Binder design against a universal stress protein

The binder covers the edge of a β-sheet and the neighbouring helices on a universal stress protein from Comamonadaceae. It is a 91-residue minibinder. Every structure and outcome here is computed, and none of these binders has been made or assayed.

Target sequence: MFKRILVPIDGSETSKKALGVAVQMASEAGGSIRIIHALDDLSFMSGHDRRGDLISVAQENAKTLLAEAAASARAKGIDADWKFIEKLGVRLGETVASEASEWNADLIVVGTHGRKGLERVLLGSGAEQVIRAAATPVLIVRGGG

Starting binder: MSEEEVRERAEEIAREVARALGFSSVEVVETLVFDRPDEPGFARILSEVSKKGVKNMSPGKARLIRFRFKDDGSDLYVIFSDRGDLYIFQL

A model of the two together, with the target as the first chain:
Amino acid sequence: MFKRILVPIDGSETSKKALGVAVQMASEAGGSIRIIHALDDLSFMSGHDRRGDLISVAQENAKTLLAEAAASARAKGIDADWKFIEKLGVRLGETVASEASEWNADLIVVGTHGRKGLERVLLGSGAEQVIRAAATPVLIVRGGG
Amino acid sequence: MSEEEVRERAEEIAREVARALGFSSVEVVETLVFDRPDEPGFARILSEVSKKGVKNMSPGKARLIRFRFKDDGSDLYVIFSDRGDLYIFQL
């Protein structure tokens, strides 16, 4: 059974489904989850953000997303925390892989866009980066359907 | 890992994922050793997994166990590499 599950989220329905699967797995294992969100694209905002307003809004939205997700998991009795990660110039997959290693995750759960059947599976760029970068086992949960 | 150990670990994982999805039954539909599955859409997924592992694999050194969830007809692919990597895909 998996005891320490890392769940990257971005507010999409796909990531919400992945989180739901992870919460249920942790519940049955008596395990823990860490929910993360990584902003790795802030560099394009800095040139147009005269007062830091866009960056501040993005940071606050990310923290709200994480806090709500963790609160939902805790309401189901899960030992859950969250971490907002802001690393300029670091790819999402590297960020997720590094966090999995540092937190000693035994599973990373990510969603993908897909349909039933082999020919319809489409991995998002984030999921592909995680698979390539992480040494930790990865569960890809089918989004939609 | 022996072939029996791989099969047993994969079955445990599949049952754990099935329960998390709210599914009641899991069956093995395929076991294969692969380095190049030729099915187009499936091959892209396995190629991405295999690229990470292929740097350190000889041909025929990954094991794939395919499960079917009767509840919705989706499949779960559990893939072990020679290096002990583990990839789990619901498709």
């Amino acid at each position: 059974m998996f005891k320490r599950i890392l769940v990257p989220i971005d507010g999409s329905e796909t990531s919400k489904k992945a989180l739901g699967v992870a919460v249920q797995m942790a519940s049955e294992a008596g395990g823990s989850i860490r929910i993360i969100h990584a902003l790795d694209d802030l560099s394009f905002m800095s040139g147009h953000d005269r007062r830091g307003d866009l960056i501040s809004v993005a940071q606050e939205n990310a923290k709200t997303l994480l806090a709500e997700a963790a609160a939902s998991a805790r309401a189901k009795g899960i030992d859950a925390d969250w971490k907002f990660i802001e690393k300029l110039g670091v790819r999402l997959g590297e960020t997720v892989a590094s966090e999995a290693s540092e937190w000693n995750a035994d599973l990373i759960v990510v969603g993908t866009h897909g349909r039933k059947g082999l020919e319809r599976v489409l991995l998002g760029s984030g999921a592909e980066q995680v698979i390539r970068a992480a040494a930790t086992p990865v569960l890809i949960v089918r989004g939609g359907g | 890992m022996s072939e029996e150990e791989v099969r047993e670990r994969a079955e445990e994982i599949a049952r754990e994922v099935a329960r998390a999805l709210g599914f009641s039954s899991v069956e093995v539909v395929e076991t294969l050793v692969f380095d190049r599955p030729d099915e187009p859409g499936f091959a892209r997924i396995l190629s991405e997994v295999s690229k990470k592992g292929v740097k350190n694999m000889s041909p025929g050194k990954a094991r794939l166990i395919r499960f079917r969830f009767k509840d919705d007809g989706s499949d779960l692919y559990v893939i072990f590499s020679d290096r002990g990597d583990l990839y789990i895909f619901q498709l």

At the start, the binder's helix 1 lies against the target's Met1, Phe2, Gln24, Met25, Glu28 and Leu139, while its strand 4 runs alongside target residues Pro137 to Arg142. Each candidate makes one or two changes to the baseline, the best binder so far.

1. Problem: What does I88V, in the binder's strand 4, do to predicted binding?

Solution: Computed binding goes down sharply, and the change is dropped. Ile88 packs against the target's Phe2 and Leu139. Valine, one carbon shorter, keeps Leu139 and the backbone hydrogen bonds to the target's Val138 and Ile140, but no longer reaches Phe2. The binder's Phe89 also loses the target's Ile131. Backbone pairing apparently needs the support of a side chain that fills this hydrophobic patch.

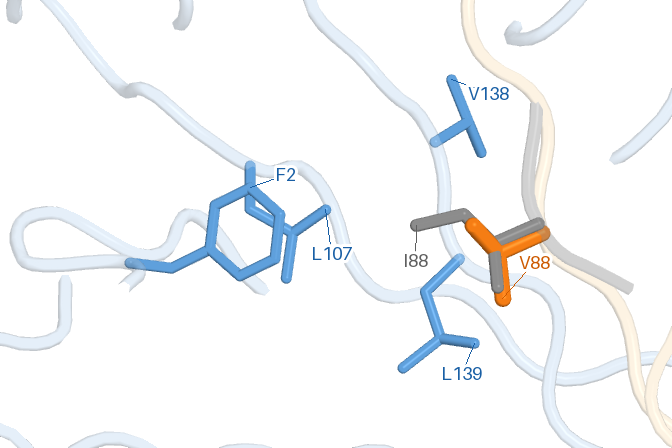
I88V beside the target's Phe2, Val138 and Leu139, with the old side chain gray, the new one orange and target residues blue. Dashes in these pictures mark polar contacts in a single prediction; the text follows the consensus of the predictions, so the two can differ.

2. Problem: How does F42M, in helix 2, compare with the baseline?

Solution: It is predicted to be harmless but brings no gain, so Phe42 stays. Neither the ring nor the flexible methionine makes lasting contact with the target, which fits the even result.

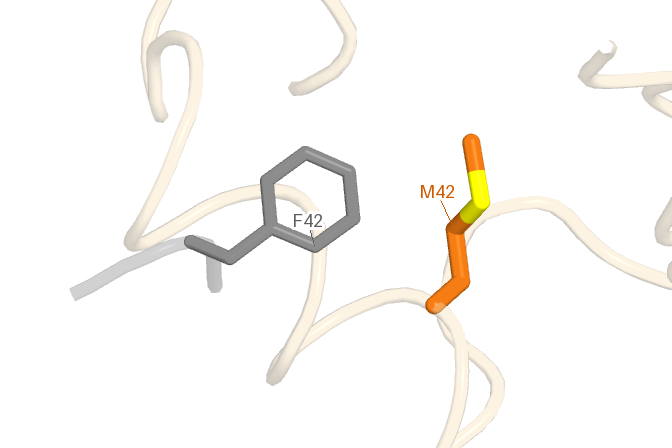
F42M with the old binder overlaid on the new pose and no target residue near enough to draw.

3. Problem: G53R puts a long, positive side chain in a binder loop. What follows?

Solution: The candidate is predicted to bind better and becomes the baseline. Neither glycine nor arginine contacts the target consistently, so the contacts do not explain the gain. Replacing glycine can restrict a loop's motion, though that is only a possibility here.

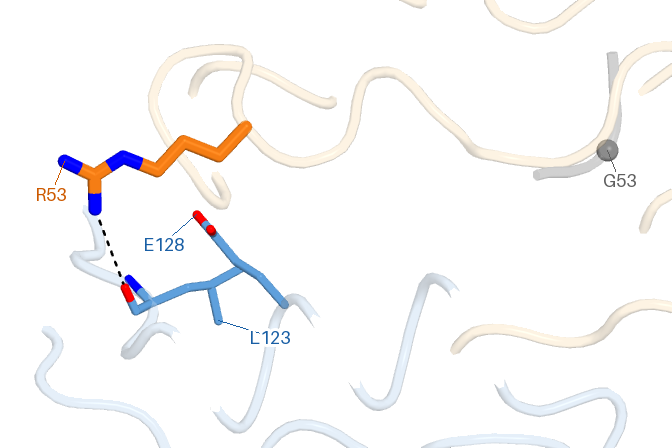
G53R overlaid near the target's Leu123 and Glu128.

4. Problem: What happens with E12R in helix 1 and L76T in strand 3 together?

Solution: The pair is predicted to be very harmful and is discarded. The binder's Glu12 has no regular target partner, and Leu76 only grazes the target's Leu139, yet with both replaced the complex cannot be modelled reliably. Either the charge reversal or the smaller, more polar threonine could be responsible.

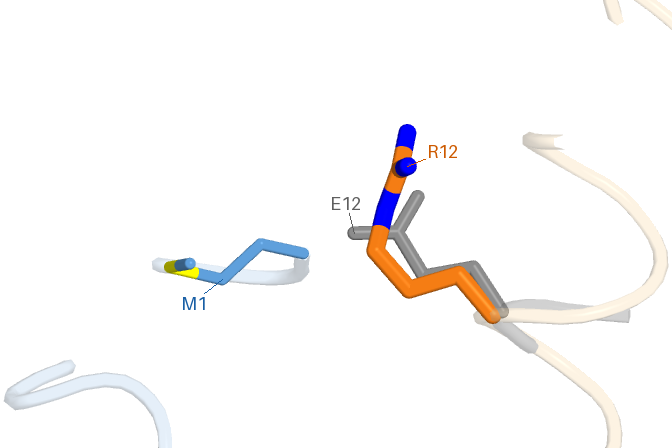
E12R near the target's Met1.

5. Problem: How does L76F fare by itself?

Solution: It comes out far behind in the prediction, with no trustworthy placement on the target, and Leu76 stays. Losing a faint touch on the target's Leu139 hardly accounts for that. Leucine may instead support the binder's own fold, in a space that suits a rigid ring poorly.

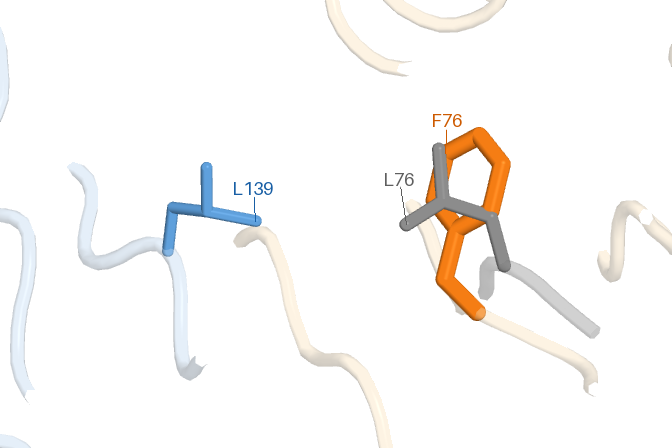
L76F near the target's Leu139.

6. Problem: Q90E turns an amide into an acid near the end of strand 4. What is the effect?

Solution: Computed binding falls steeply, so the baseline stands. Gln90 pairs its backbone with the target's Ile140, hydrogen-bonds to the backbone of the target's Arg142 and packs against that residue. Glutamate merely brushes Arg142. The binder shifts, and its Asp72 loses a salt bridge to the same arginine. A glutamine side chain can donate hydrogen bonds while a charged glutamate cannot, which may matter here.

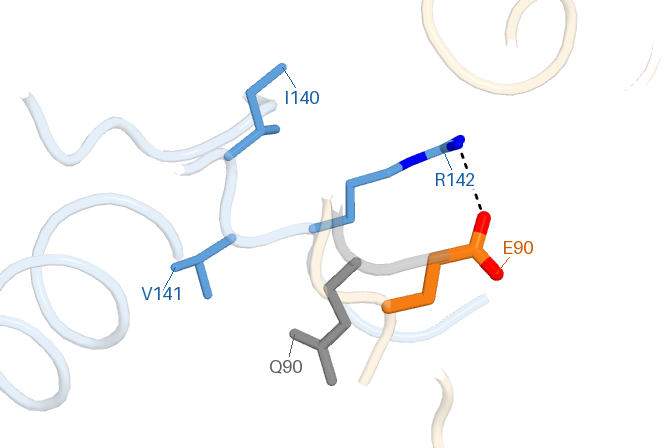
Q90E beside the target's Ile140, Val141 and Arg142.

7. Problem: What about the shorter acid, Q90D?

Solution: This candidate is predicted to bind far worse and is set aside. Asp90 forms a salt bridge with the target's Arg142, but glutamine's hydrogen bonds are gone. The binder moves, and its Glu16 loses a hydrogen bond to the backbone of the target's Phe2. A charge pair seems a poor substitute for the bonds at the strand's end.

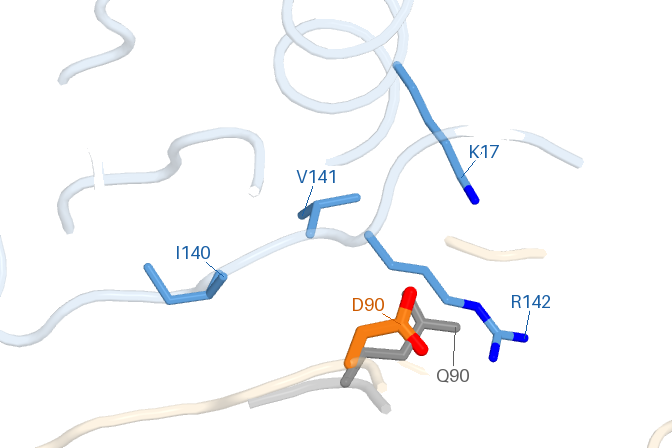
Q90D with the target's Lys17, Ile140, Val141 and Arg142.

8. Problem: What does the prediction make of R9P in helix 1?

Solution: The change is predicted to be strongly harmful and is not kept. Arg9 lightly touches the target's Met1 and Phe2, whereas proline packs on the target's Leu118 in a shifted pose. The binder's Glu16 loses its bond to Phe2, and its Phe89 leaves the target's Ile131. Proline lacks the backbone hydrogen a helix needs, so it may distort helix 1.

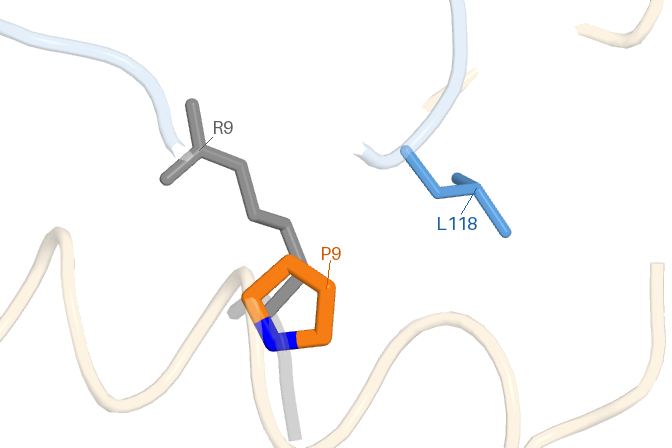
R9P overlaid near the target's Leu118.

9. Problem: M57K in a loop is combined with Y87F in strand 4. How does the pair do?

Solution: Computed binding goes up, and both changes enter the baseline. Position 57 has no persistent target contact before or after. Phe87 packs on the target's Ile131 as tyrosine did, without the hydroxyl, which may suit a nonpolar neighbour. The pose adjusts, bringing the binder's Pro40 against the target's Arg132 and its Phe42 against Ile131. Neither change can be credited alone.

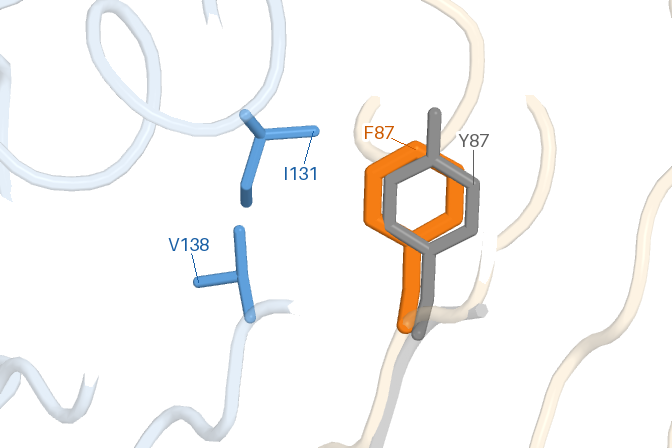
Y87F beside the target's Ile131 and Val138.

10. Problem: What comes of F89I, further along strand 4?

Solution: It comes out ahead in the prediction and is carried forward. Both residues pack on the target's Ile140, and the binder's Pro40 actually loses Arg132, so added contacts are not the explanation. Isoleucine is β-branched and favors strands, so it may steady this segment or fit Ile140 more neatly.

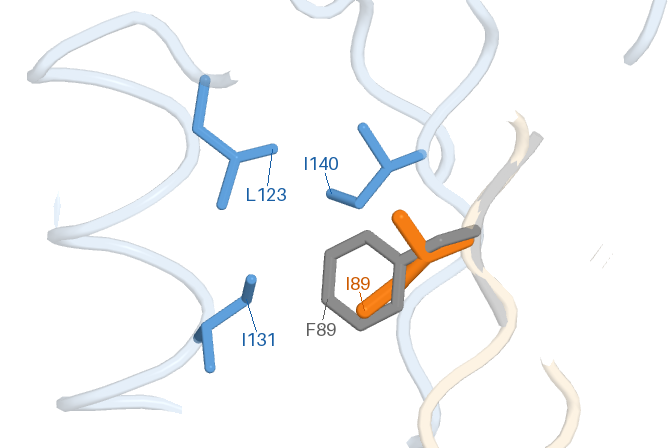
F89I with the target's Leu123, Ile131 and Ile140.

11. Problem: E48I replaces a charge with a hydrophobic side chain in helix 2. Does it matter?

Solution: Computed binding is about level, and Glu48 stays. Neither residue engages the target. In a shifted pose, the binder's Asp75 forms a salt bridge with the target's Lys116 and its Leu91 packs on the target's Gly114, but its Arg66 also approaches the like-charged Lys116. These effects may cancel.

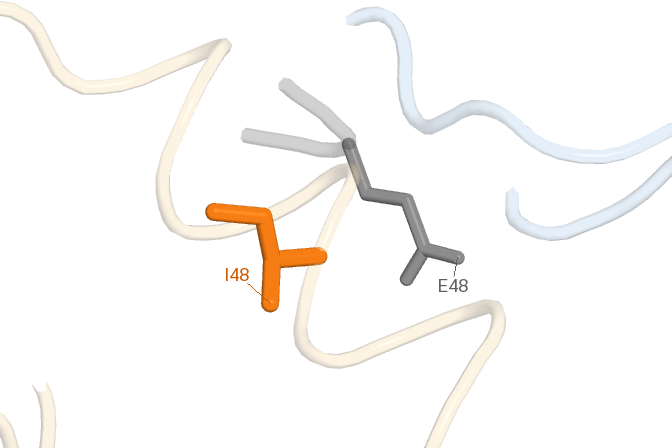
E48I overlaid, with no target residue close enough to show.

12. Problem: Where do K51E in a loop and L76N in strand 3 leave the binder?

Solution: They leave it far behind in the prediction, without a dependable pose, and both are dropped. Lys51 just touches the target's Glu128, which a glutamate might repel. Leu76 has no stable target contact in this baseline, but polar asparagine could upset the binder's internal packing. The two effects cannot be separated.

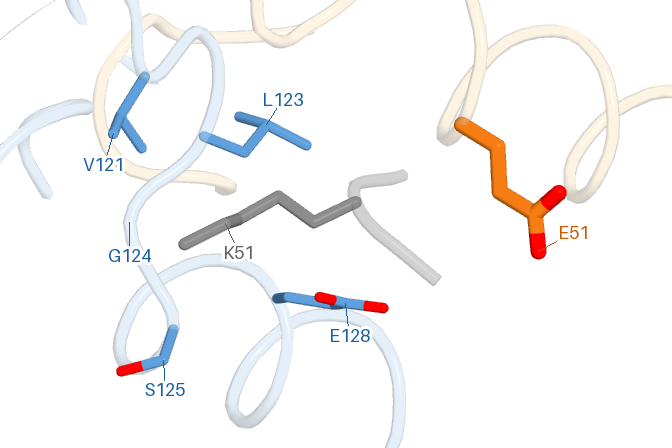
K51E laid onto the baseline pose, near the target's Val121, Leu123 and Glu128.

13. Problem: What is the result of reversing a charge in helix 1 with R9E?

Solution: The candidate is predicted to bind worse, so Arg9 remains. Arginine's light contact with the target's Met1 and Phe2 gives way to a salt bridge between Glu9 and the target's Arg142, in a different pose altogether. Since proline also displaces the binder, arginine may help favor the original placement.

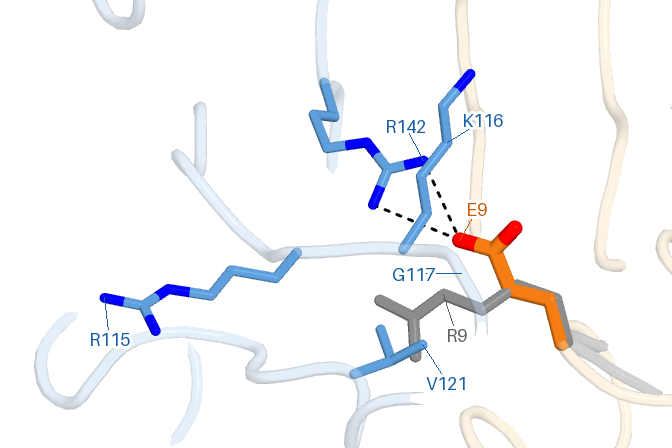
R9E overlaid near the target's Arg115, Lys116 and Arg142.

14. Problem: How does F87L in strand 4 turn out?

Solution: Computed binding drops heavily, and Phe87 is retained. Phenylalanine packs on the target's Ile131. Leucine instead packs on the target's Leu139 and pairs its backbone with Val138 and Ile140. Those contacts normally belong to the binder's Ile88, suggesting that the strand slips by one residue. Helix 1 moves too: Val17 and Leu21 gain contacts, but Ile13 loses the target's Phe2 and Glu16 loses both Met1 and Phe2. An aromatic ring may help keep the strands in register.

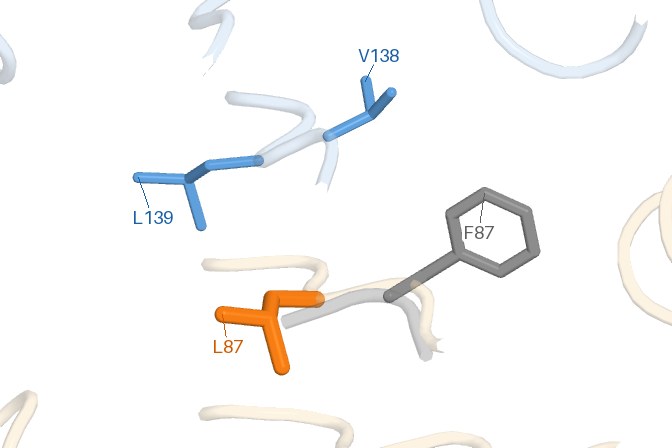
F87L overlaid beside the target's Val138 and Leu139.

15. Problem: What do V49R and S50L, where helix 2 meets a loop, do together?

Solution: They are predicted to be harmless, with no real benefit, and are not adopted. Val49 and Ser50 skim the target's Leu123, and Ser50 also its Glu128. After a shift, Arg49 makes a salt bridge with Glu128 and Leu50 packs on Leu123 and Ile131. The binder's Arg53 and Lys57 also reach the target. However, Arg49 sits near the target's positive Arg132, which may offset the gains.

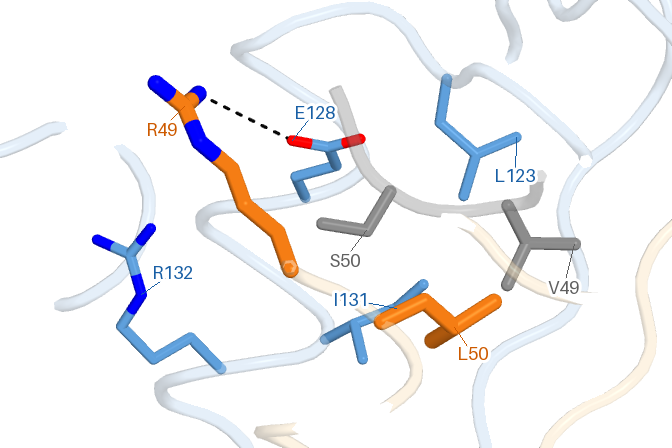
V49R and S50L overlaid with the target's Leu123, Glu128, Ile131 and Arg132.

16. Problem: How about T31E in strand 1 with V49I in helix 2?

Solution: The prediction is essentially a tie, and the baseline holds. Position 31 makes no sustained target contact either way. Position 49 trades a slight touch on the target's Leu123 for one on Ile131, probably too little to matter.

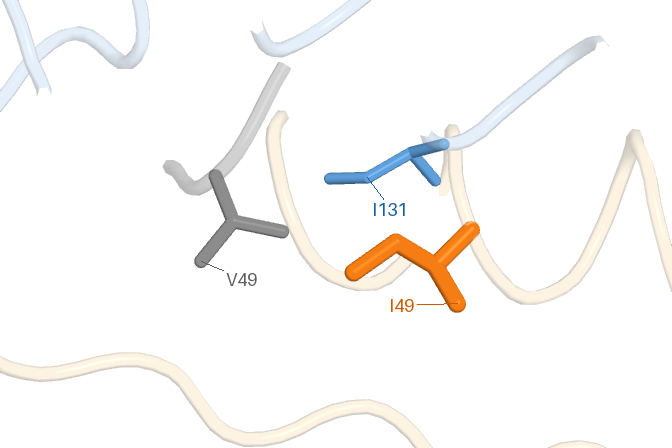
V49I overlaid near the target's Ile131.

17. Problem: What is the outcome of S74V in strand 3 with I89F in strand 4?

Solution: The pair is predicted to bind much worse and is rejected. In the baseline, Ser74 grazes the target's Arg142 and Ile89 packs on its Ile140, but this candidate has no reliable pose. I89F undoes an earlier gain, although binders with Phe89 do dock. That casts suspicion on the nonpolar Val74 or on the combination.

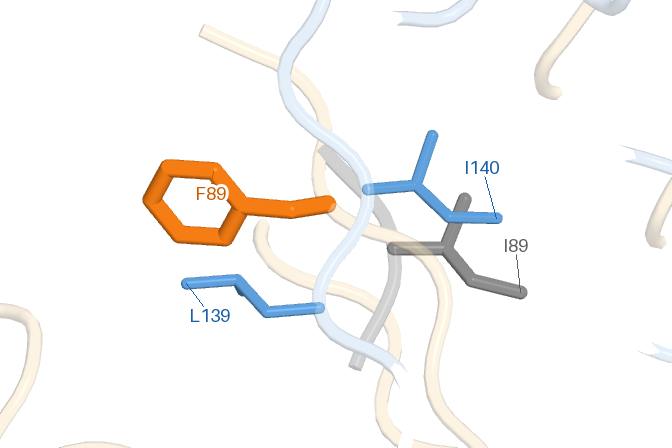
I89F beside the target's Leu139 and Ile140.

18. Problem: What happens when K57R in a loop accompanies L76H in strand 3?

Solution: Computed binding goes down greatly, the placement is uncertain, and neither change is kept. Neither original residue holds a target contact. K57R preserves charge, so histidine is the likelier cause. Every candidate replacing Leu76 loses a dependable pose, though only L76F tests that position alone.

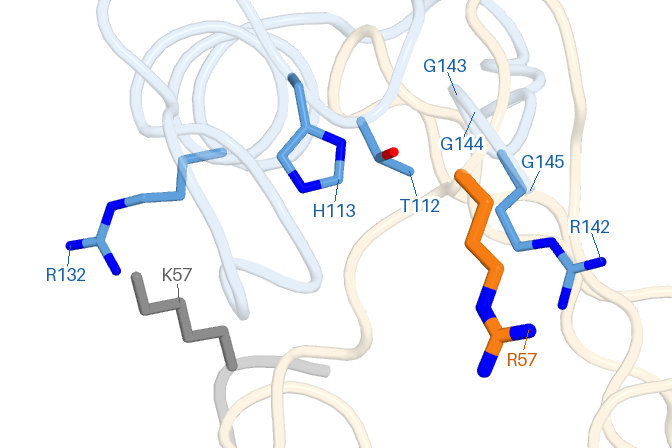
K57R laid onto the baseline pose, with target residues including His113, Arg132 and Arg142.

The best design overall is candidate 10, carrying G53R, M57K, Y87F and F89I. It is predicted to bind far better than the starting binder, and its interface is modelled with confidence.

Final binder: MSEEEVRERAEEIAREVARALGFSSVEVVETLVFDRPDEPGFARILSEVSKKRVKNKSPGKARLIRFRFKDDGSDLYVIFSDRGDLFIIQL

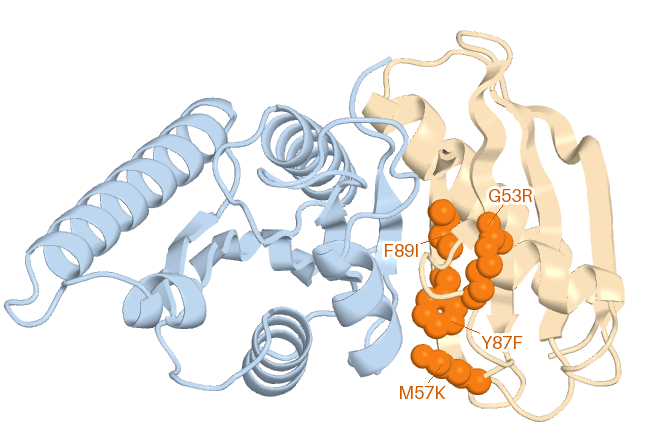
The final complex, with the target pale blue, the binder pale orange and side chains that differ from the start as orange spheres.

For this target, the predictions favor a binder strand that pairs its backbone with the target's Val138 and Ile140. Along it, Leu86 covers the target's Pro137, an aromatic residue at 87 meets Ile131, and isoleucine at 88 reaches both Phe2 and Leu139. Isoleucine is preferred to phenylalanine at 89, against Ile140. Neutral Gln90 hydrogen-bonds to the backbone of the target's Arg142, while the binder's Asp72 supplies the salt bridge.

Helix 1 completes the modelled interface. Its nonpolar Ile13, Val17, Ala20 and Leu21 cover the target's Phe2, Leu139 and Val21, its Glu16 bonds to the backbone of Phe2, and its Arg19 pairs with the target's Glu28. Arg53 is favored despite having no steady contact.

The predictions argue against shrinking Ile88, losing the ring at 87, placing an acid at 90, putting proline or glutamate at 9, and replacing Leu76. They give little reward for extra contacts around helix 2, and none for a new salt bridge that comes at the cost of the strand's hydrogen bonds or the binder's placement.